Engineer: The target is the anti-sigma factor antagonist from Actinocrispum wychmicini: MVSDGEALLLRYRVAPDVDATIVHVTGEIDLSTSTTFADAMTHALAGRTSVVVVDLEDVTFMGSIGLGQLVKAHDRAARSQRFLRIADGTAAAHRAIEVSGLDQVLSVFATVDDAIAG

The starting antibody Fv, numbered sequentially along each chain, is: VH: QVQLPESGPRLVKPSETLSLTCSVSGESINPGWTSVTWIRQHPGKGLEWIGNILYDGSTKYSPSLKTRLTISIDTSKNQFYLRLNSATAADTAVYYCARIGFKFEEDDDLGVFKWVWGQGTTVTVSS VL: DIVMTQSPLSLPVTPGEPASISCRSSQSLLNEYGINRLDWYLQKPGQSPQLLIYLASNRASGVPDRFSGSGSGTYFTLKISRVEAEDVGVYYCMQRKQPPYTFGQGTKVEIK

Predicted starting complex, target first:
């Protein structure tokens, strides 16, 4: 039973794959959903896999706070000698990452399968 | 302030391997935020892209150099390397590394995008 | 290879006056996401190149607002609204839509 429309604007699930952890994110990433996205990054990085894939293929909007949270997640991964990879096949997430210039330092892929392969 | 690779003239004989190092020193740009692009400038000419490398080791190479070129990283030393085998006189140039990275703003989780160029290393290929 | 052609190749300027440099590519630099993969660099005398504009119109950190970039597809323009003495050097456009990434020939800007 769900009665909170605000809680449905962003959701995520963490799934294992062979030697990777994948966090699938669906919805809009902005100030009002930033706590949920930060939680997603924390759970994605909680495991021990050398690769973490952030799947943004179903993200319909990505604001600057979401980009900042990706930056922090990348930093956490790098400090623990892990690789954070982004799958961003939607126009919204990809455009945000590209316009900010982050595609020059983040490992960005069109699909989750490509991000897993590396 | 990010400090740049050592510079100075370098003489290489034809058929030998050209080897250069780009090192990070000084400023606290997180190494995981660094990608490196190698560019060269032939005497009296414009700029030519050689290749780049992300911190995770993934590379892109200029097709004309690809068979002779290796760009690599040692993350434990924060050093980036360029090797160009079988040097010829056509490889005579000033070689630059350019580092791309983020510098975090204290009150903002989204940093600023920053390019930092090395001073350049002059390489002459001559017998 | 995508060929980048700059005009003019030499641009004498008077301080305080505007300046404009054009760059034409042999193929569209607009990618499938609607972003023009074109950057502008300045190499001041005796110095390494520095980034001025990325993705056609975005000023890099620390670049004065007198610099602006515009254009799309195959034709791009760098404008300096009021030239200052420190703006002398060689300006390059570069495409990074597809490898090999390629530069224009350069435009030498100097005080007349």
């Amino acid at each position: 039973m769900v009665s909170d429309g605000e809680a449905l604007l962003l959701r995520y699930r963490v799934a294992p794959d062979v030697d990777a952890t994948i966090v699938h994110v669906t919805g809009e990433i902005d100030l009002s959903t930033s706590t949920t996205f930060a939680d997603a990054m924390t759970h994605a990085l909680a495991g021990r896999t050398s690769v973490v894939v952030v799947d943004l293929e179903d993200v319909t909007f990505m604001g600057s706070i979401g980009l900042g949270q990706l930056v922090k997640a990348h930093d956490r991964a790098a400090r623990s000698q892990r690789f954070l990879r982004i799958a961003d096949g939607t126009a919204a997430a990809h455009r945000a990452i590209e316009v900010s210039g982050l595609d020059q330092v983040l490992s960005v892929f069109a699909t989750v399968d490509d991000a897993i392969a590396g | 302030q990010v400090q740049l690779p050592e510079s100075g003239p370098r003489l290489v004989k034809p058929s030998e391997t050209l080897s250069l190092t780009c090192s990070v020193s000084g400023e606290s740009i997180n190494p995981g935020w660094t990608s490196v692009t190698w560019i060269r400038q032939h005497p009296g000419k414009g700029l030519e892209w050689i290749g780049n490398i992300l911190y995770d080791g993934s590379t892109k190479y200029s097709p004309s150099l690809k068979t002779r070129l290796t760009i690599s990283i040692d993350t434990s030393k924060n050093q980036f390397y360029l090797r160009l085998n079988s040097a010829t006189a056509a490889d005579t140039a000033v070689y630059y590394c350019a580092r791309i990275g983020f510098k975090f703003e204290e009150d903002d989780d989204l940093g600023v995008f920053k390019w930092v160029w090395g001073q350049g290393t002059t390489v002459t290929v001559s017998s | 290879d995508i060929v980048m052609t700059q005009s003019p190749l030499s641009l004498p300027v008077t301080p305080g006056e505007p300046a404009s440099i054009s760059c034409r590519s042999s193929q569209s630099l607009l990618n499938e996401y609607g972003i023009n993969r074109l950057d502008w660099y300045l190499q001041k005398p005796g110095q390494s190149p520095q980034l001025l504009i990325y993705l056609a119109s975005n000023r890099a950190s620390g670049v004065p607002d007198r610099f602006s970039g515009s254009g799309s597809g195959t034709y791009f323009t760098l404008k300096i609204s009021r030239v200052e003495a420190e703006d002398v050097g060689v300006y390059y456009c570069m495409q990074r839509k597809q490898p090999p990434y390629t530069f224009g020939q350069g435009t030498k800007v100097e005080i007349k």

Analyst: All structures and binding effects here are a prediction model's presumably reasonable guesses, not measurements.

Engineer: What does the first round, HC G32N with LC I35Y, do?

Analyst: HC Gly32 grazes target His74 and Ala78, while LC Ile35 rests against target Glu98 and Val99. Predicted binding is much weaker. No reliable binding arrangement emerges; either larger side chain might crowd the interface.

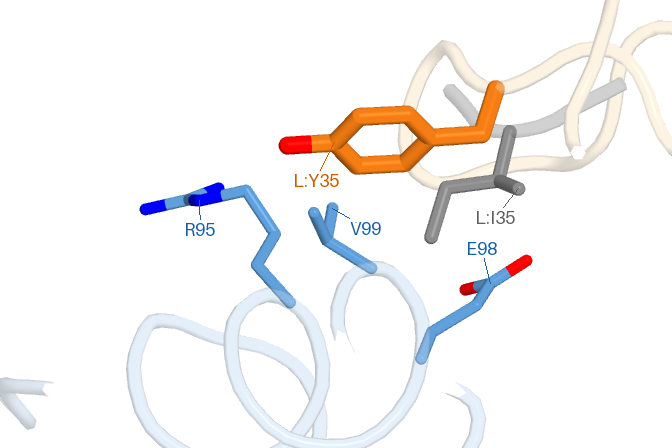
LC I35Y near target Arg95, Glu98 and Val99, with the old side chain gray, the new orange and target residues blue. Dashes in these pictures mark polar contacts in a single prediction; a bond that most other predictions lack is treated as absent in the text.

Engineer: And HC L110M with LC N31Y?

Analyst: HC Leu110 brushes target Ser64, and LC Asn31 hydrogen-bonds to target Glu98. Predicted affinity falls sharply, so the starting design stays. The complex is too uncertain to read, though losing that hydrogen bond could contribute.

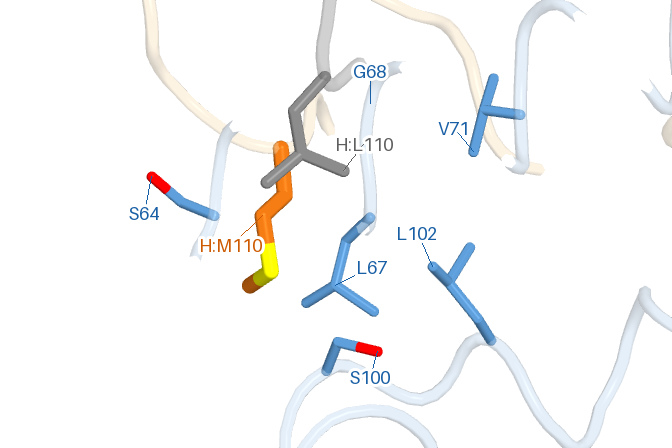
HC L110M near target Ser64, Leu67 and Leu102.

Engineer: What about HC I100V/D109S?

Analyst: HC Ile100 lies against target Gln104, and HC Asp109 skims target Gly68 and Lys72. The modelled interface improves, making this the current lead. The valine meets target Val105, the serine stays near target Gly68, and HC Asp108 gains a salt bridge to target Lys72. Removing the neighbouring negative charge may favor that pairing, but neither change is tested alone.

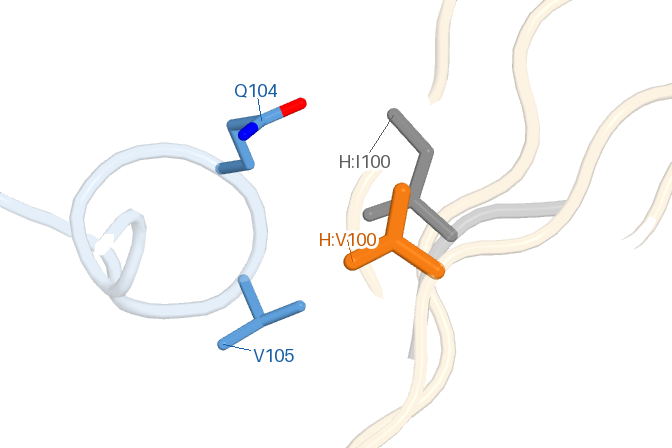
HC I100V beside target Gln104 and Val105.

Engineer: How does HC L54F with LC N31H fare?

Analyst: HC Leu54 contacts target Val105 and Ser107; LC Asn31 has its bond to target Glu98. This variant is predicted to bind far more weakly. The phenylalanine shifts to target Leu106, the histidine hardly reaches target Glu98, and HC Asp108 loses its salt bridge. The rings probably fit these sites poorly.

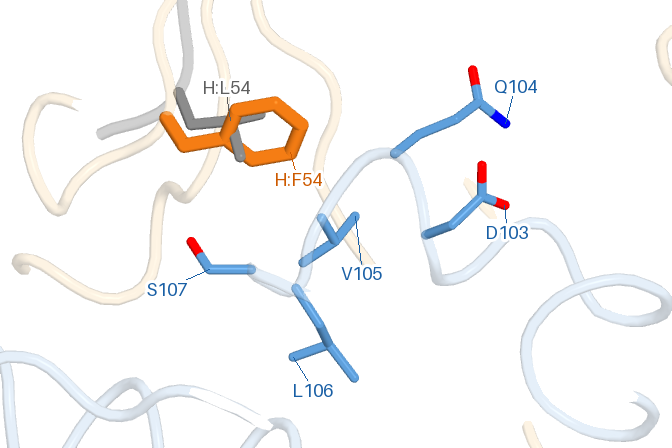
HC L54F beside target Val105, Leu106 and Ser107.

Engineer: What happens with HC D108K and LC Y33N?

Analyst: HC Asp108 touches target Gln69 and pairs with target Lys72. LC Tyr33 lies against target Ala91 and His94, with a backbone hydrogen bond to target Arg95. The pair is predicted to be deleterious. Although the asparagine adds hydrogen bonds to target His94 and Glu98, the lysine finds no stable partner. Losing the salt bridge or aromatic packing may outweigh those gains.

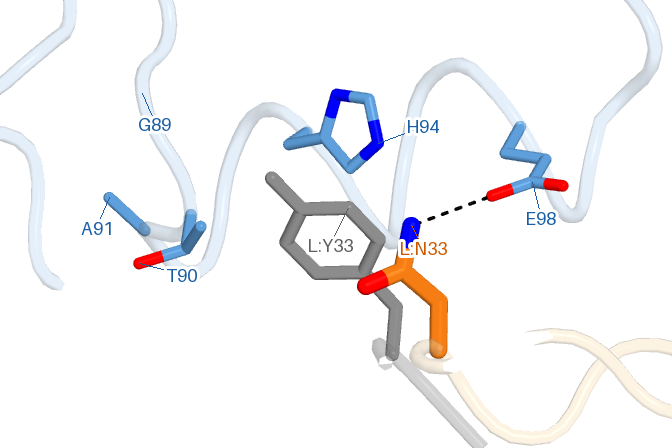
LC Y33N near target Ala91, His94 and Glu98.

Engineer: And HC S109R with LC Y33K?

Analyst: HC Ser109 only grazes target Gly68, while LC Tyr33 leans on target Ala91 and His94. The modelled interface deteriorates markedly. Yet the arginine reaches target Ser64 and Ile65, and the lysine contacts target Thr90, His94 and the Gly89 backbone. These contacts don't explain the decline.

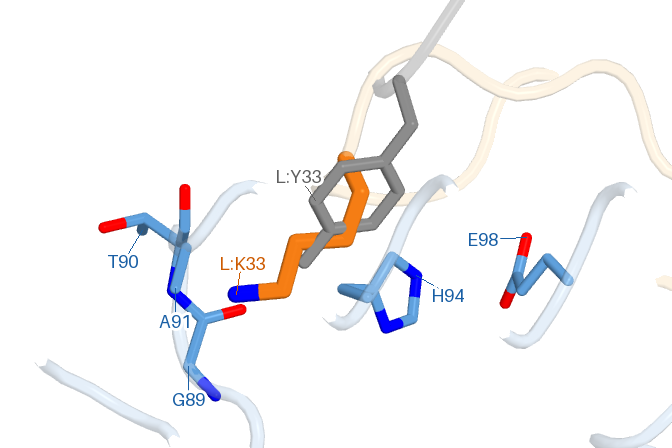
LC Y33K near target Gly89, Thr90 and His94.

Engineer: What does LC N31Y/R37H do?

Analyst: LC Asn31 hydrogen-bonds to target Glu98, and LC Arg37 forms salt bridges with target Glu98 and Asp103. Predicted affinity falls steeply, and the antibody has no dependable placement. Histidine is shorter than arginine and mostly uncharged, so it probably serves this acidic patch poorly, though the tyrosine may also hurt.

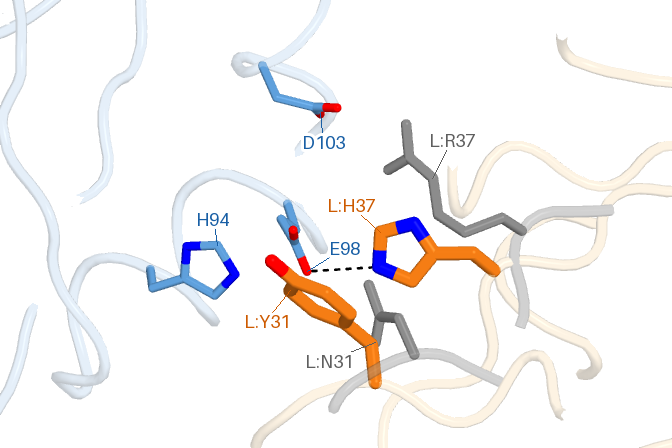
LC N31Y/R37H near target His94, Glu98 and Asp103.

Engineer: How about HC W33Y with LC E32S?

Analyst: HC Trp33 covers target Val71, His74 and Asp75; LC Glu32 makes no lasting contact. Predicted binding is stronger, and both changes enter the current lead. The tyrosine lies on target Val71, Lys72 and Asp75, while the serine stays unengaged. A smaller ring may suit this helix, or removing a negative charge may help the light-chain loop facing target Glu98.

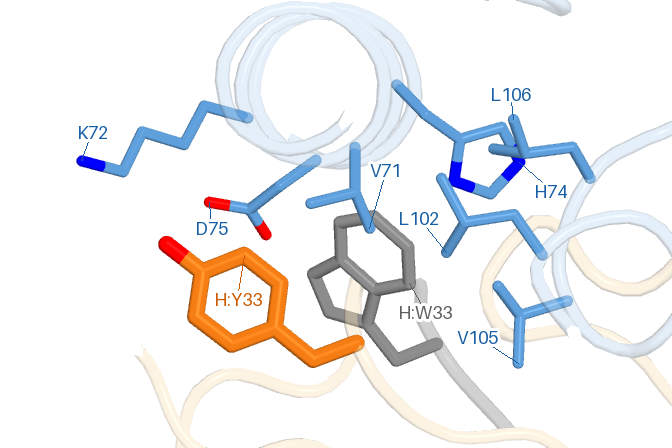
HC W33Y beside target Val71, Lys72, His74 and Asp75.

Engineer: What follows from HC G32I/F113L?

Analyst: HC Gly32 skims target Val71, His74 and Asp75, and HC Phe113 sits over target Ser100 and Gly101. This design is predicted to bind more weakly. The isoleucine meets target Asp75, the leucine keeps only target Gly101, and HC Val100 loses contact with target Gln104. A flat ring may cover the exposed backbone around a glycine better.

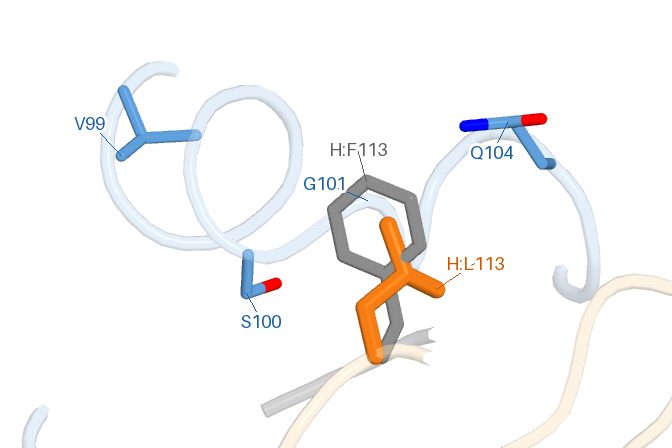
HC F113L near target Ser100, Gly101 and Gln104.

Engineer: And HC G32Y/F102H?

Analyst: HC Gly32 has just those glancing contacts, whereas HC Phe102 nestles against target Gly101, Leu102 and Val105. The combination is predicted to be strongly deleterious. The tyrosine reaches target Asp75 and Arg79, but the histidine retains only target Leu102. A polar ring likely suits this hydrophobic patch less well, although the changes' effects can't be separated.

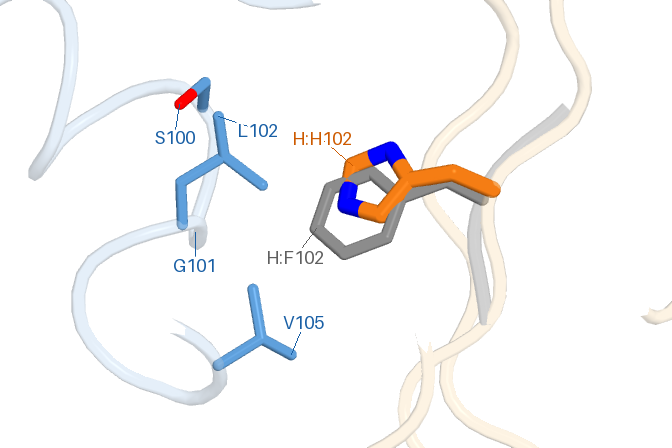
HC F102H beside target Gly101, Leu102 and Val105.

Engineer: What about HC G32V/F113N?

Analyst: Again HC Gly32 brushes the helix, and HC Phe113 covers target Ser100 and Gly101. Predicted affinity falls. The valine finds no steady contact, and the asparagine trades packing for a hydrogen bond to the target's Ser100 backbone. That fits a preference for the ring, but losing glycine's flexibility could also matter.

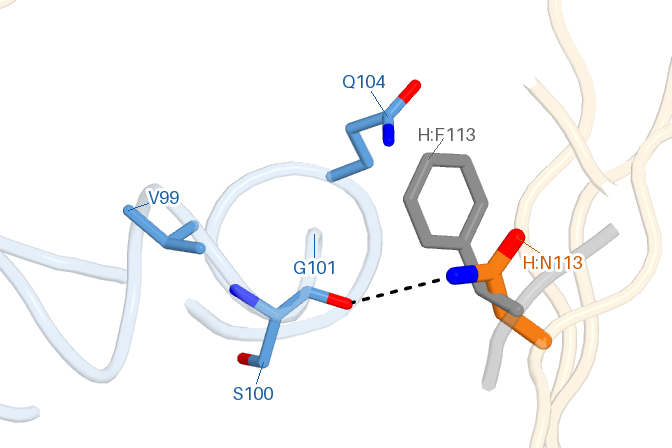
HC F113N near target Ser100 and Gly101.

Engineer: How does HC D56N with LC Y33S turn out?

Analyst: HC Asp56 touches target Phe83, and LC Tyr33 rests on target His94. The modelled interface deteriorates. The asparagine preserves its contact, while the serine hydrogen-bonds to target His94. Every replacement of LC Tyr33 accompanies a decline, suggesting its ring matters, though each comes with another change.

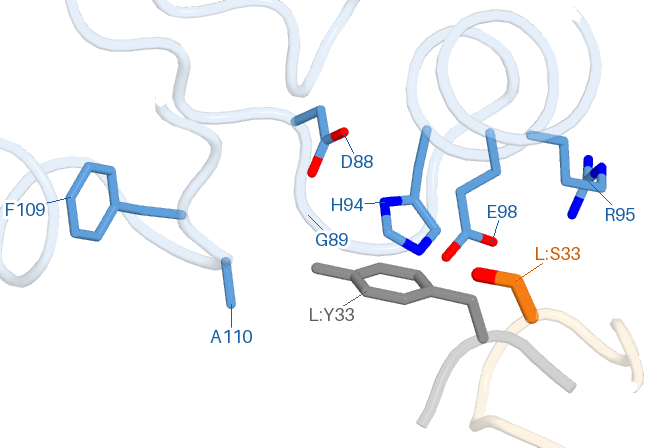
LC Y33S near target His94, Arg95 and Glu98.

Engineer: What does HC F104L do alone?

Analyst: HC Phe104 presses against target Gly68, Val71 and Lys72. The variant is predicted to bind much more tightly and becomes the current lead. Leucine keeps the same partners, while HC Asn30 gains a hydrogen bond to target Arg79 and HC Asp108 settles against target Lys72. The smaller hydrophobic side chain probably lets the surrounding loops seat better on the helix.

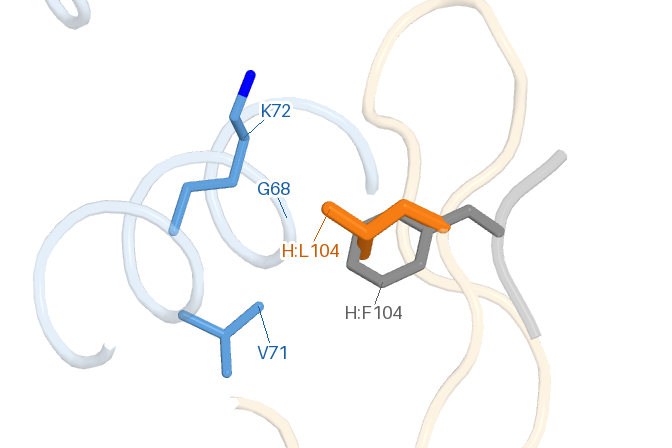
HC F104L beside target Gly68, Val71 and Lys72.

Engineer: And LC R37K?

Analyst: LC Arg37 lies along target Glu98, forming salt bridges with it and target Asp103. The change is predicted to be neutral, so the current lead keeps arginine. Lysine preserves both bridges, suggesting that positive charge matters more here than exact shape.

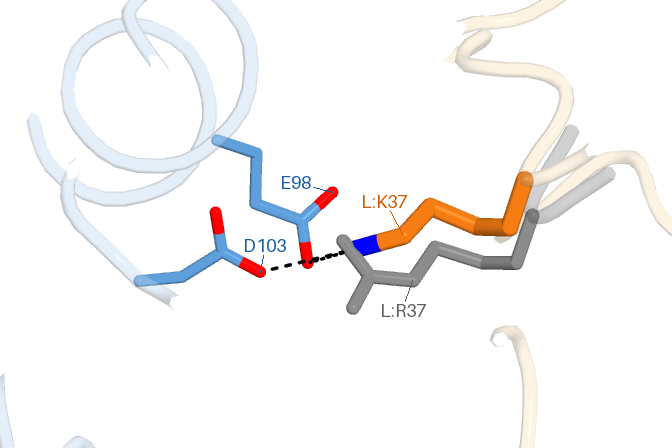
LC R37K beside target Glu98 and Asp103.

Engineer: What happens with HC L110Y?

Analyst: HC Leu110 now fits against target Leu67, Gly68 and Leu102, and its backbone hydrogen-bonds to that of target Ser64. Predicted binding is far weaker. Tyrosine touches target Leu67 and Ser100 but loses the backbone bond and the other packing. Its long, polar-tipped ring probably cannot occupy leucine's niche.

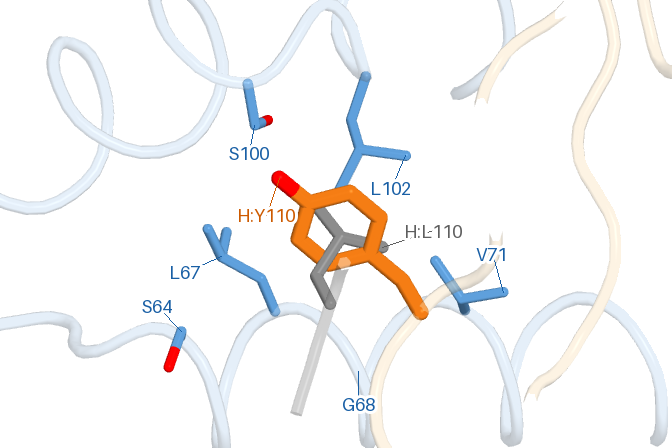
HC L110Y near target Ser64, Leu67, Ser100 and Leu102.

Engineer: How about HC D56N/L110P?

Analyst: HC Asp56 contacts target His74, Ala78 and Phe83, while HC Leu110 fills its niche beside target Ser64 and Leu67. Predicted affinity falls greatly, leaving no trustworthy complex. Proline restricts the backbone and lacks an amide hydrogen, so it may disrupt the loop, though the asparagine could contribute.

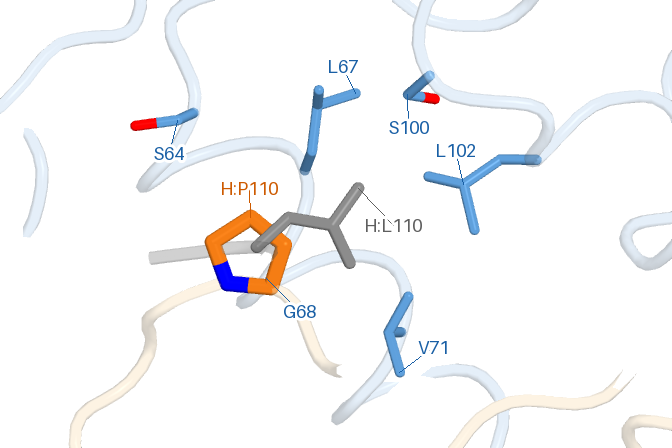
HC L110P near target Ser64, Leu67 and Gly68.

Engineer: Which design is best overall?

Analyst: The one carrying HC W33Y/I100V/F104L/D109S and LC E32S. It has a confidently modelled interface and is predicted to bind much more tightly than the start: VH: QVQLPESGPRLVKPSETLSLTCSVSGESINPGYTSVTWIRQHPGKGLEWIGNILYDGSTKYSPSLKTRLTISIDTSKNQFYLRLNSATAADTAVYYCARVGFKLEEDDSLGVFKWVWGQGTTVTVSS VL: DIVMTQSPLSLPVTPGEPASISCRSSQSLLNSYGINRLDWYLQKPGQSPQLLIYLASNRASGVPDRFSGSGSGTYFTLKISRVEAEDVGVYYCMQRKQPPYTFGQGTKVEIK

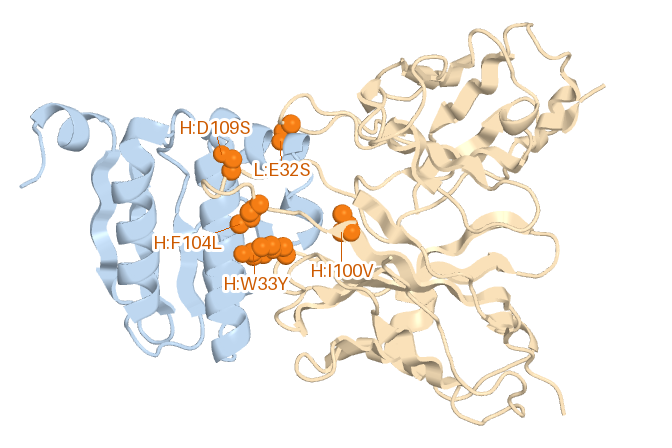
The whole final complex, with the target pale blue, the binder pale orange and changed side chains as orange spheres.

Engineer: What does this target want from a binder?

Analyst: The predictions favor hydrophobic side chains of modest size along the target helix from Ser64 to Lys72. HC Leu104 and Leu110 have the clearest support, each outperforming an aromatic residue in a single-change comparison. HC Tyr33 continues the packing along that helix, while HC Phe102, Phe113 and Leu54 cover the target stretch from Ser100 to Ser107.

They also favor complementary polar partners: HC Asp108 for target Lys72, a positive charge at LC position 37 for target Glu98 and Asp103, and LC Asn31 hydrogen-bonding to that glutamate.

Paired changes, though less conclusive, argue against enlarging HC Gly32, putting rings at LC position 31, or giving up the hydrophobic rings of HC Phe102, HC Phe113 and LC Tyr33. Extra contacts alone don't ensure stronger predicted binding.